The target is a bacterial DUF411 domain-containing protein, and the binder is a nanobody. All structures and binding effects described here are predicted by computation, and none has been measured.

Target sequence: MVTVYLASLPSVQAAETVDATLYKNPSCRCCDQYAAYLRQYDYEIKVTETPNLRQFKAEHGVPSRLQSCHTMLLDGYVIEGHVPVGVINKLLDERPEIRGVSLPGMPQGSPGMSGQKREPFVIYAITDDEMSIYATD

Starting nanobody: QVQLVESGGGLVQAGGSLRLSCAASGSISSIDQMGWYRQAPGKERELVAAILSKSGSTYYADSVKGRFTISRDNAKNTVYLQMNSLKPEDTAVYYCAALDFRLDKTYWGQGTQVTVSS

Predicted complex (target, then binder):
């Protein structure tokens, strides 16, 4: 029975373009390098400059202790800082009921930053409640 | 400045237990997270367990879940790692770490050796 096995190839659709908008201060070079890093992994990143990034982070629920130099909106999630693509892939795979994830600050050796990575990165879950650890890389 | 002093390491047979202590001193009120890392010879340093100062939320590496427990005694400014059901694979130098998110700074202890014999 040949019932159009062509319709049984839906797995290809899971890798469709994932649109993201990265918000940065005008002169942030590491933010541009982070966008370039993600583009190597087939993410389409629109970079948008904003004069009031601090207010933007507050409006999107990023706690002050978890802030970094840029904020990205990706498929309904907030991605704060230089989060490695492996963690972003995990987030989109699991789709947890959280606001987003953060790698606070600008850790040496993180994507888009120079220097040697000296210890594992700790990525935190951004929630409306208490802070927690989402993943390590 | 924050100083961290580990203790409690040593030699123990497989299946045994050890309790590591990390006493913190100095400017500790701003510390957001404390935890234990370990590094075996020829291996990368890995996060074993962590505890967040405000929420008390804990994290454990998969390799130690159910065997290790991190806890904090705020009165003594001390973090403990209770290690049960120890395996030879747990052999490493264990380092206490304290993270200050605002300063983007990690403070490290000098390490304590844990050796698990078969």
């Amino acid at each position: 029975m040949v019932t159009v096995y062509l319709a049984s190839l839906p797995s290809v659709q899971a890798a469709e373009t994932v649109d993201a908008t990265l918000y940065k201060n005008p002169s942030c070079r590491c933010c541009d390098q982070y966008a370039a890093y993600l583009r190597q992994y087939d993410y389409e990143i629109k970079v948008t400059e904003t004069p009031n990034l601090r207010q933007f982070k507050a409006e999107h629920g990023v706690p002050s202790r978890l802030q970094s130099c840029h904020t990205m909106l990706l498929d309904g999630y907030v991605i704060e800082g230089h989060v490695p693509v492996g963690v972003i892939n995990k987030l989109l795979d699991e789709r947890p009921e959280i606001r987003g994830v953060s790698l606070p600050g600008m850790p040496q050796g993180s994507p888009g930053m120079s220097g040697q990575k000296r210890e594992p990165f700790v990525i935190y879950a951004i929630t409306d409640d208490e802070m927690s650890i989402y993943a390590t890389d | 400045q924050v100083q961290l002093v580990e203790s409690g390491g040593g030699l123990v047979q497989a299946g045994g237990s050890l309790r590591l202590s990390c006493a913190a001193s100095g400017s500790i009120s701003s510390i957001d997270q404390m935890g234990w890392y370990r590094q075996a010879p020829g291996k990368e340093r890995e996060l074993v367990a962590a505890i967040l100062s405000k929420s008390g939320s804990t994290y454990y590496a998969d390799s130690v879940k159910g065997r290790f427990t991190i806890s904090r005694d705020n009165a003594k400014n001390t973090v403990y790692l209770q290690m049960n059901s120890l395996k030879p694979e747990d052999t490493a130098v264990y380092y206490c770490a304290a993270l200050d998110f605002r300063l983007d700074k990690t403070y490290w202890g000098q390490g304590t050796q844990v050796t698990v014999s078969s």

Residues are numbered sequentially along each chain, not by an antibody scheme. In CDR1, the backbone of S30 hydrogen-bonds to target R65, D32 forms a salt bridge with it, and Q33 packs against and hydrogen-bonds to target Y124. In CDR2, L52, S55 and Y59 lie along the target stretch from E130 to T136. In CDR3, F101 rests on target R65, L66, Y124 and M131, with R102 nearby. Framework residues Y37 and W108 meet target P120 and E119, respectively.

Each step alters the best design so far, and its mutations are kept only if it comes out ahead.

## Step 1: Positions 102 and 106

Problem: In the binder's CDR3, R102 sits near target R65, and T106 grazes target E119. What does R102A+T106S do?

Solution: The predicted gain is large, and both mutations are kept. A102 makes no steady contact, while S106 still grazes E119. Relief of repulsion between the arginines is the likely reason, though neither mutation is tested alone.

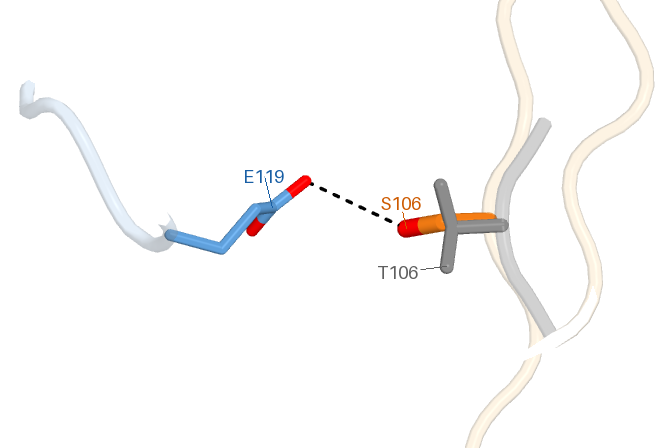
T106S beside target E119, with the old side chain gray, the new one orange and the target's residues blue. In every panel, a dashed line is a polar contact in that particular model; some don't hold up in repeat predictions, and the text doesn't count them.

## Step 2: Positions 30, 52 and 59

Problem: Binder S30 bonds to target R65 through its backbone, L52 packs against target M131 and S132, and Y59 against I133 and T136. How does S30G+L52F+Y59F fare?

Solution: It comes out behind in the prediction. F52 additionally reaches Y124 and I133, and F59 keeps the tyrosine's partners. However, G30 loses R65, and binder S55 loses a hydrogen bond to the M131 backbone. Those losses may outweigh the added packing.

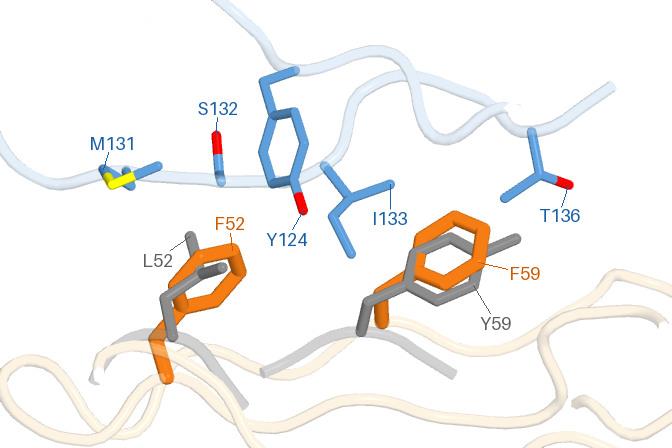
L52F and Y59F with target Y124, M131, S132, I133 and T136.

## Step 3: Positions 52 and 101

Problem: Binder L52 covers target M131 and S132, while F101 lies against R65, L66, Y124 and M131. What follows from L52P+F101Q?

Solution: The pair is predicted to be very harmful, leaving no reliable binding pose. Proline constrains the backbone and glutamine replaces a nonpolar ring with a polar group, so either could disrupt the packing.

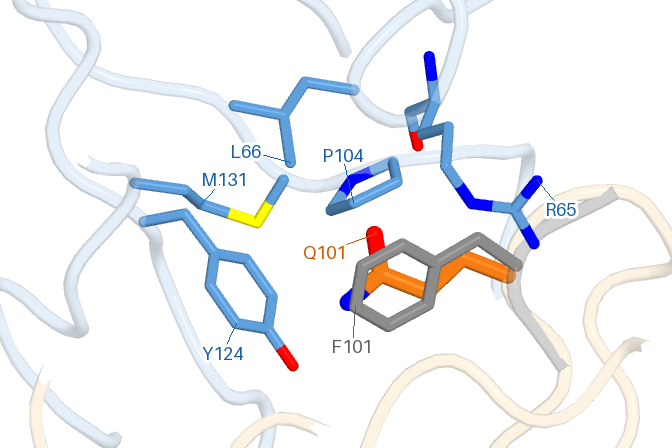
F101Q overlaid on the earlier pose, with target R65, L66, P104, Y124 and M131.

## Step 4: Positions 55 and 59

Problem: Binder S55 touches target E130 and bonds to the M131 backbone, and Y59 lies on I133 and T136. Where does S55G+Y59I land?

Solution: It lands far behind in the prediction. G55 only skims E130 and lacks the hydrogen bond, while I59 retains the tyrosine's partners. Binder Y37 and L52 gain contacts, but L47 leaves target T136. The missing bond and a looser CDR2 may both contribute.

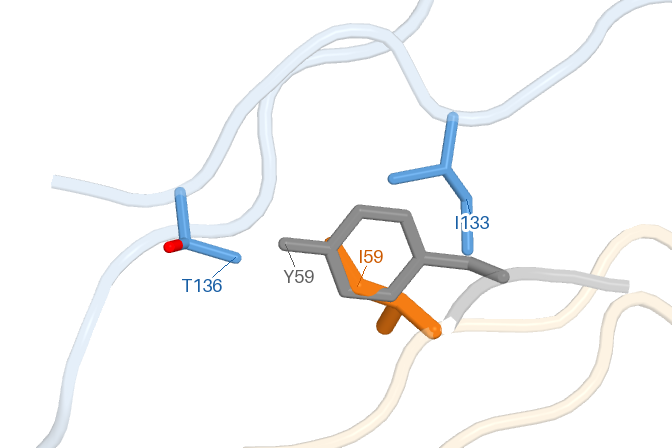
Y59I beside target I133 and T136.

## Step 5: Positions 59 and 104

Problem: Binder Y59 meets target I133 and T136, whereas D104 in CDR3 just brushes target M106. What is the effect of Y59F+D104N?

Solution: The result is a large predicted loss, with no dependable pose. Only a hydroxyl and a charge are removed, and the earlier contacts do not explain so big an effect.

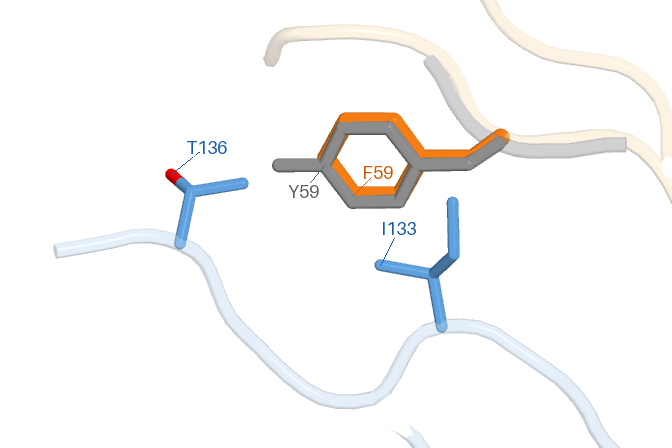
Y59F with target I133 and T136.

## Step 6: Positions 52 and 104

Problem: Binder L52 rests on target M131 and S132, and D104 grazes M106. How does L52R+D104E compare?

Solution: It falls far behind in the prediction, and its placement is uncertain. Arginine may be hard to bury against methionine, although the longer acid at 104 could also matter.

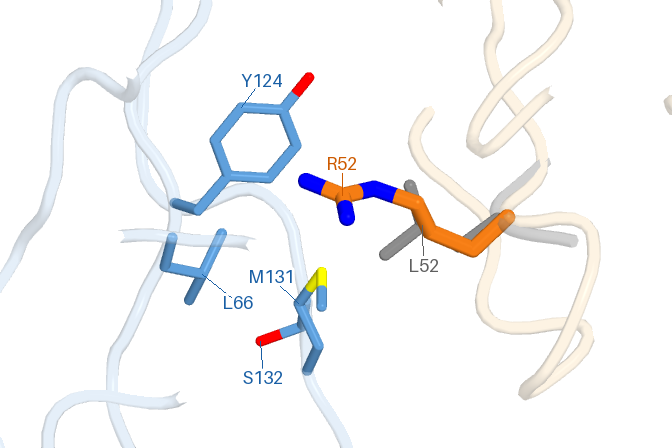
L52R overlaid on the earlier pose, with target L66, Y124, M131 and S132.

## Step 7: Positions 33 and 59

Problem: Binder Q33 packs against and bonds to target Y124, while Y59 covers I133 and T136. What happens with Q33A+Y59M?

Solution: A large loss is predicted, and no trustworthy pose emerges. Alanine cannot make the glutamine's hydrogen bond, and methionine lacks the tyrosine's flat face. Either could be responsible.

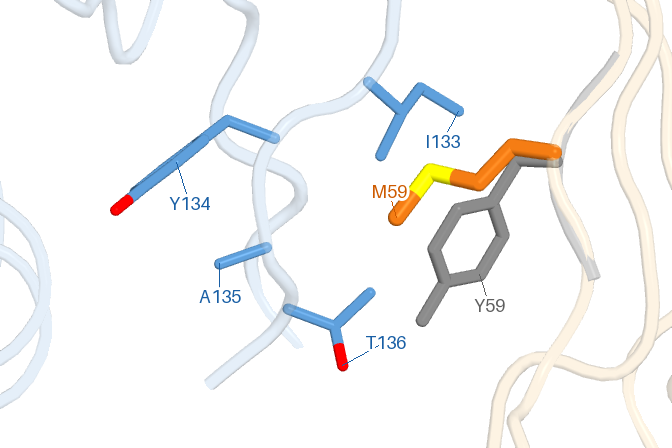
Y59M overlaid on the earlier pose, with target I133, Y134, A135 and T136.

## Step 8: Positions 32, 50 and 106

Problem: Binder D32 pairs with target R65, while A50 and S106 lightly touch target I133 and E119, respectively. What comes of D32T+A50V+S106Y?

Solution: Together they are predicted to be very harmful, and the pose is unresolved. Threonine cannot form the salt bridge, and the larger side chains at 50 and 106 may crowd the interface.

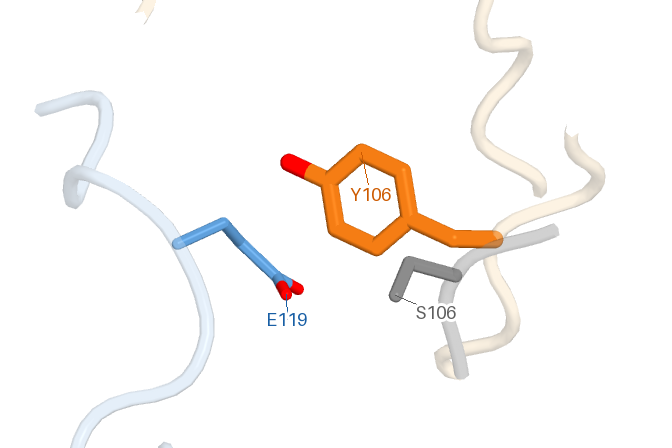
S106Y beside target E119.

## Step 9: Positions 33, 100 and 104

Problem: Binder Q33 bonds to target Y124, D100 has no steady partner, and D104 skims M106. How does Q33V+D100Q+D104G turn out?

Solution: It comes out far behind in the prediction, without a credible pose. Valine cannot hydrogen-bond through its side chain, which is a plausible cause, but CDR3 also changes and loses negative charge.

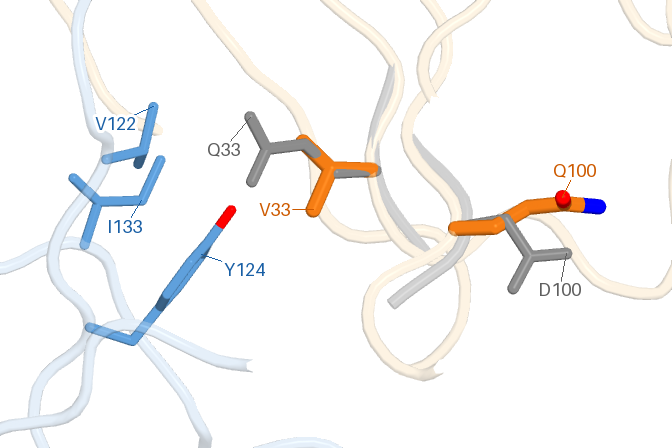
Q33V and D100Q overlaid on the earlier pose, with target V122, Y124 and I133.

## Step 10: Positions 59 and 104

Problem: Binder Y59 sits on target I133 and T136, with D104 at the edge of M106. What about Y59F+D104L?

Solution: The predicted loss is large, and the binder has no settled placement. Y59F is shared with steps 2 and 5, hinting that the hydroxyl matters, though it is never removed alone.

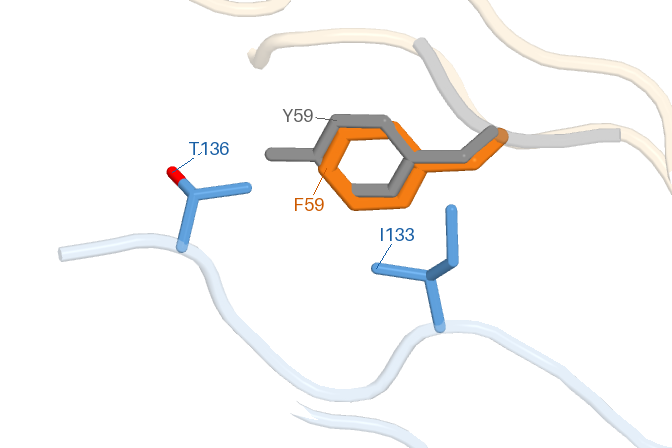
Y59F against target I133 and T136.

## Step 11: Positions 33, 99 and 104

Problem: Binder Q33 bonds to target Y124, L99 in CDR3 brushes that same ring, and D104 grazes M106. What does Q33R+L99R+D104G bring?

Solution: It brings a large predicted loss and no reliable pose. Arginine at 33 may be too long for the glutamine's place, or two new positive charges near Y124 may repel each other.

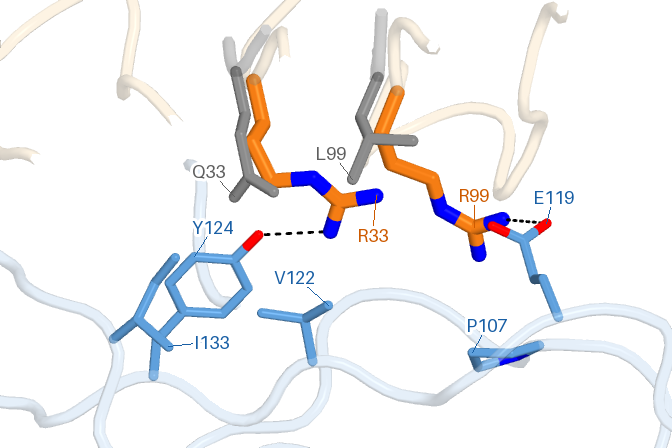
Q33R and L99R with target P107, E119, V122, Y124 and I133.

## Step 12: Positions 54, 99 and 104

Problem: Binder K54 in CDR2 has no steady partner, while L99 and D104 lightly touch target Y124 and M106, respectively. How does K54S+L99R+D104G perform?

Solution: It comes out ahead in the prediction, and all three mutations are carried forward. R99 forms a salt bridge with target E119, a likely source of the gain. S54 grazes M131, and G104 has no steady contact. Because L99R+D104G also appears in step 11, the loss there probably reflects Q33R, although K54S differs too.

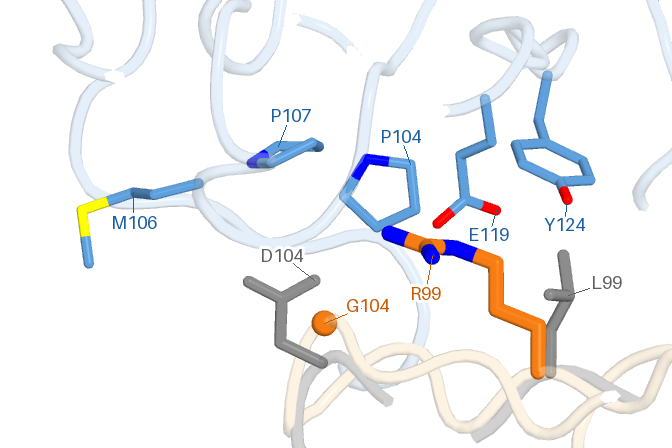
L99R and D104G with target P104, M106, P107, E119 and Y124.

## Step 13: Positions 52 and 102

Problem: Binder L52 now packs against target Y124, M131 and S132, and A102 brushes R65. What results from L52V+A102F?

Solution: These mutations are predicted to be very harmful, with no convincing pose. Valine may be too short to fill the leucine's space, and phenylalanine may crowd R65.

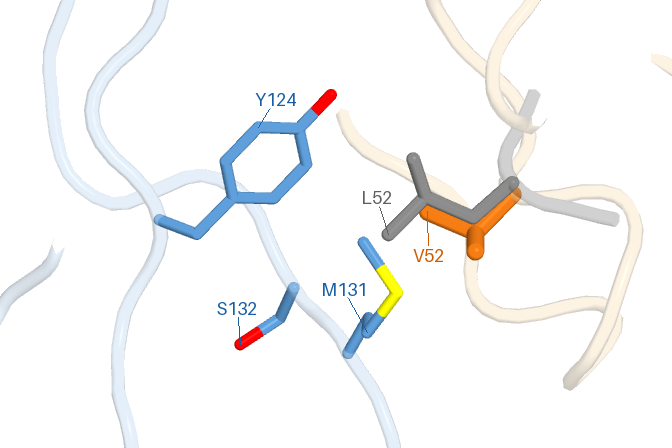
L52V with target Y124, M131 and S132.

## Step 14: Positions 52 and 55

Problem: Binder L52 contacts target Y124, M131 and S132, while S55 touches E130 and bonds to the M131 backbone. Where does L52M+S55I stand?

Solution: It stands far behind in the prediction. M52 loses S132, and I55 touches E130 but cannot make the hydrogen bond, which passes to binder S57. Poorer packing and a nonpolar group beside an acid may explain the loss.

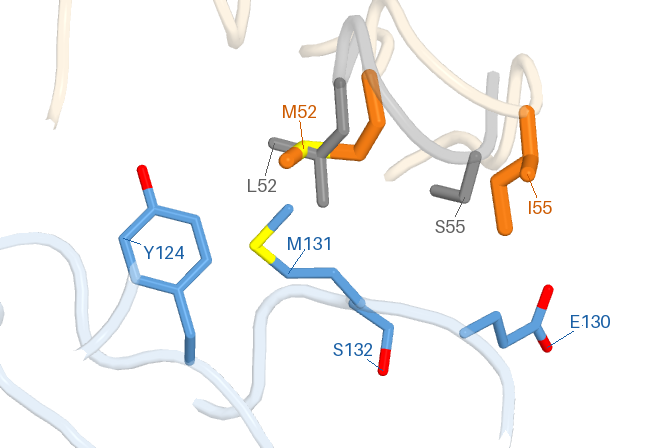
L52M and S55I with target Y124, E130, M131 and S132.

## Step 15: Positions 54 and 57

Problem: In the binder's CDR2, S54 grazes target M131, and S57 grazes M131 and S132. What does S54P+S57D change?

Solution: The prediction shows a loss. D57 lies close to target E130, where the acids probably repel. P54 skims R65, and binder S53 gains a backbone bond to it, but S30 and S55 lose their bonds to R65 and M131.

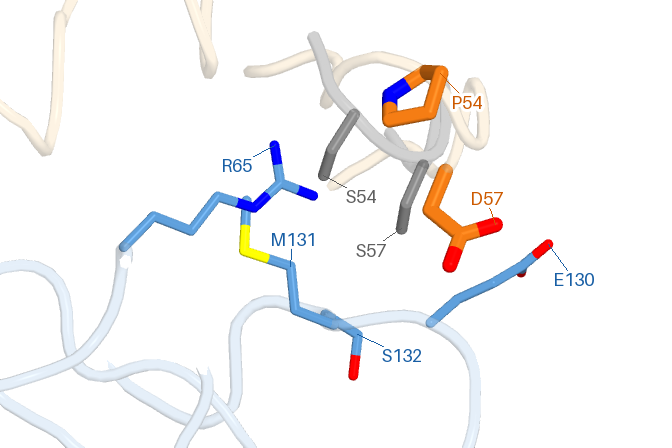
S54P and S57D with target R65, E130, M131 and S132.

## Step 16: Positions 55 and 101

Problem: Binder S55 meets target E130 and the M131 backbone, while F101 packs against R65, L66, P104, Y124 and M131. How does S55D+F101M fare?

Solution: It is predicted to be harmful. D55 places an acid against E130 and loses the M131 bond. M101 misses L66 and P104, and binder S30 releases R65. Repulsion and thinner packing probably both contribute.

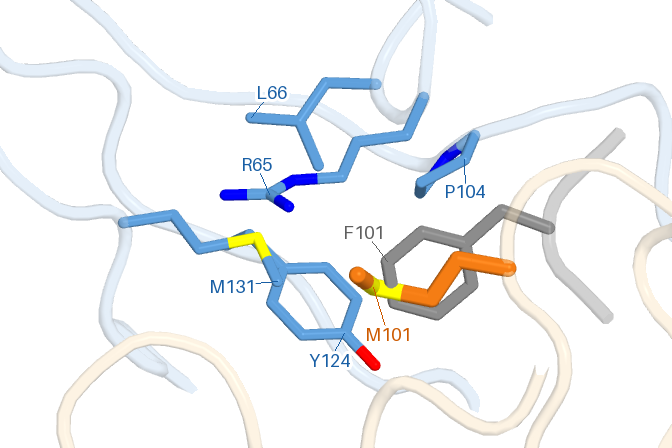
F101M with target R65, L66, P104, Y124 and M131.

## Step 17: Positions 31 and 52

Problem: Binder I31 in CDR1 has no steady target contact, and L52 lies on target Y124, M131 and S132. What follows from I31V+L52F?

Solution: A gain is predicted, and both mutations are kept. V31 has no steady contact either, while F52 extends to I133. Binder S57 gains a hydrogen bond to target E130, and S106 a backbone bond to E119. Meanwhile S30 and S55 lose their bonds, and Y59 leaves T136.

The broader ring plausibly helps, though V31 may contribute. Step 2 loses the same bonds with L52F and falls behind, so the accompanying mutations or the changed background probably matter.

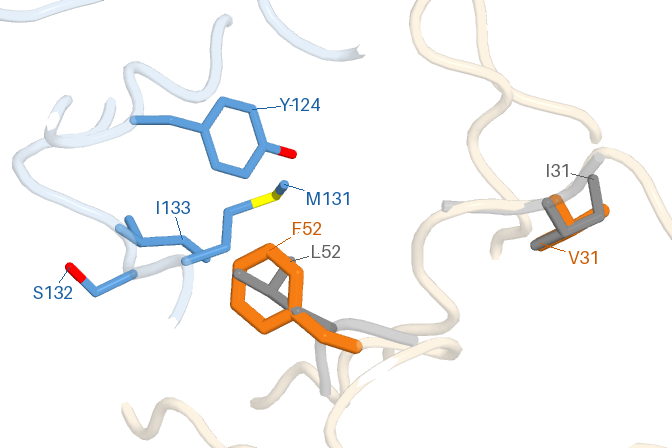
I31V and L52F with target Y124, M131, S132 and I133.

## Step 18: Positions 59, 99 and 106

Problem: Binder Y59 packs against target I133, R99 pairs with target E119, and S106 hydrogen-bonds to that same glutamate. What is the effect of Y59I+R99L+S106R?

Solution: The predicted loss is large, and the pose becomes uncertain. Leucine cannot keep the salt bridge, and arginine at 106 may be poorly placed to replace it. Y59I also features in the loss at step 4.

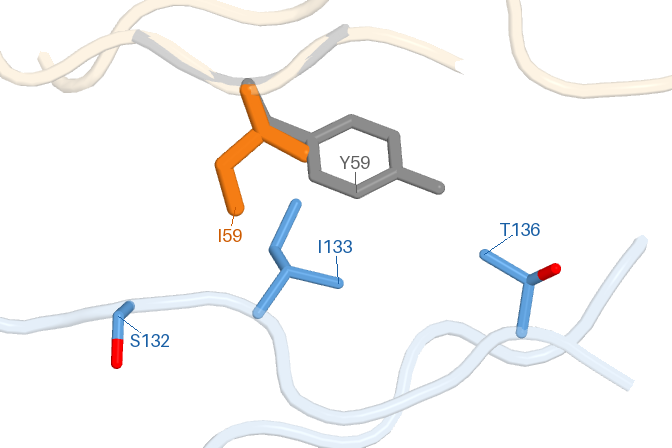
Y59I overlaid on the earlier pose, with target S132, I133 and T136.

## What this target wants

The best design overall comes from step 17 and carries I31V+L52F+K54S+L99R+R102A+D104G+T106S. It is far ahead of the start in the prediction, with a confidently modelled interface.

Final nanobody: QVQLVESGGGLVQAGGSLRLSCAASGSISSVDQMGWYRQAPGKERELVAAIFSSSGSTYYADSVKGRFTISRDNAKNTVYLQMNSLKPEDTAVYYCAARDFALGKSYWGQGTQVTVSS

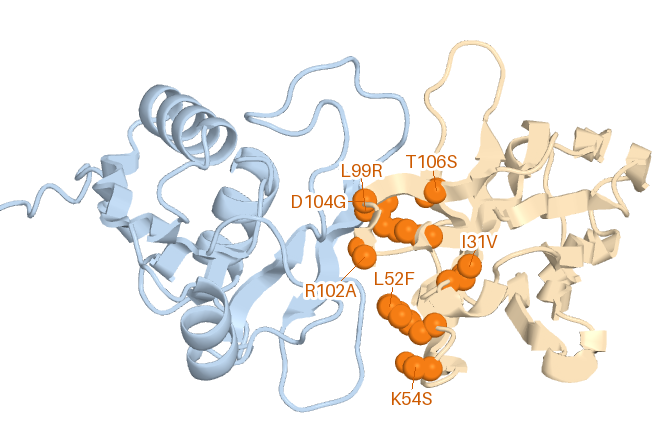
The final complex, with the target pale blue, the binder pale orange and side chains that differ from the start as orange spheres.

The predictions favor aromatic packing around target Y124 and M131, supplied by binder F52 and F101, with Q33 hydrogen-bonding to Y124 and Y59 resting on I133. Every variant replacing Q33, Y59 or F101 falls behind, though always alongside other mutations. The framework adds Y37 and R45 against target P120, L47 against V122 and T136, and W108 against E119.

Around that patch, the predictions favor complementary charges and small polar groups. Binder D32 and D100 pair with target R65, R99 and S106 hold E119, and S57 bonds to E130.

They disfavor arginine or bulk at binder position 102 beside R65, acids at 55 or 57 beside E130, large side chains at 106, and proline, arginine, valine or methionine at 52. Each of these preferences is inferred from mutations made in combination.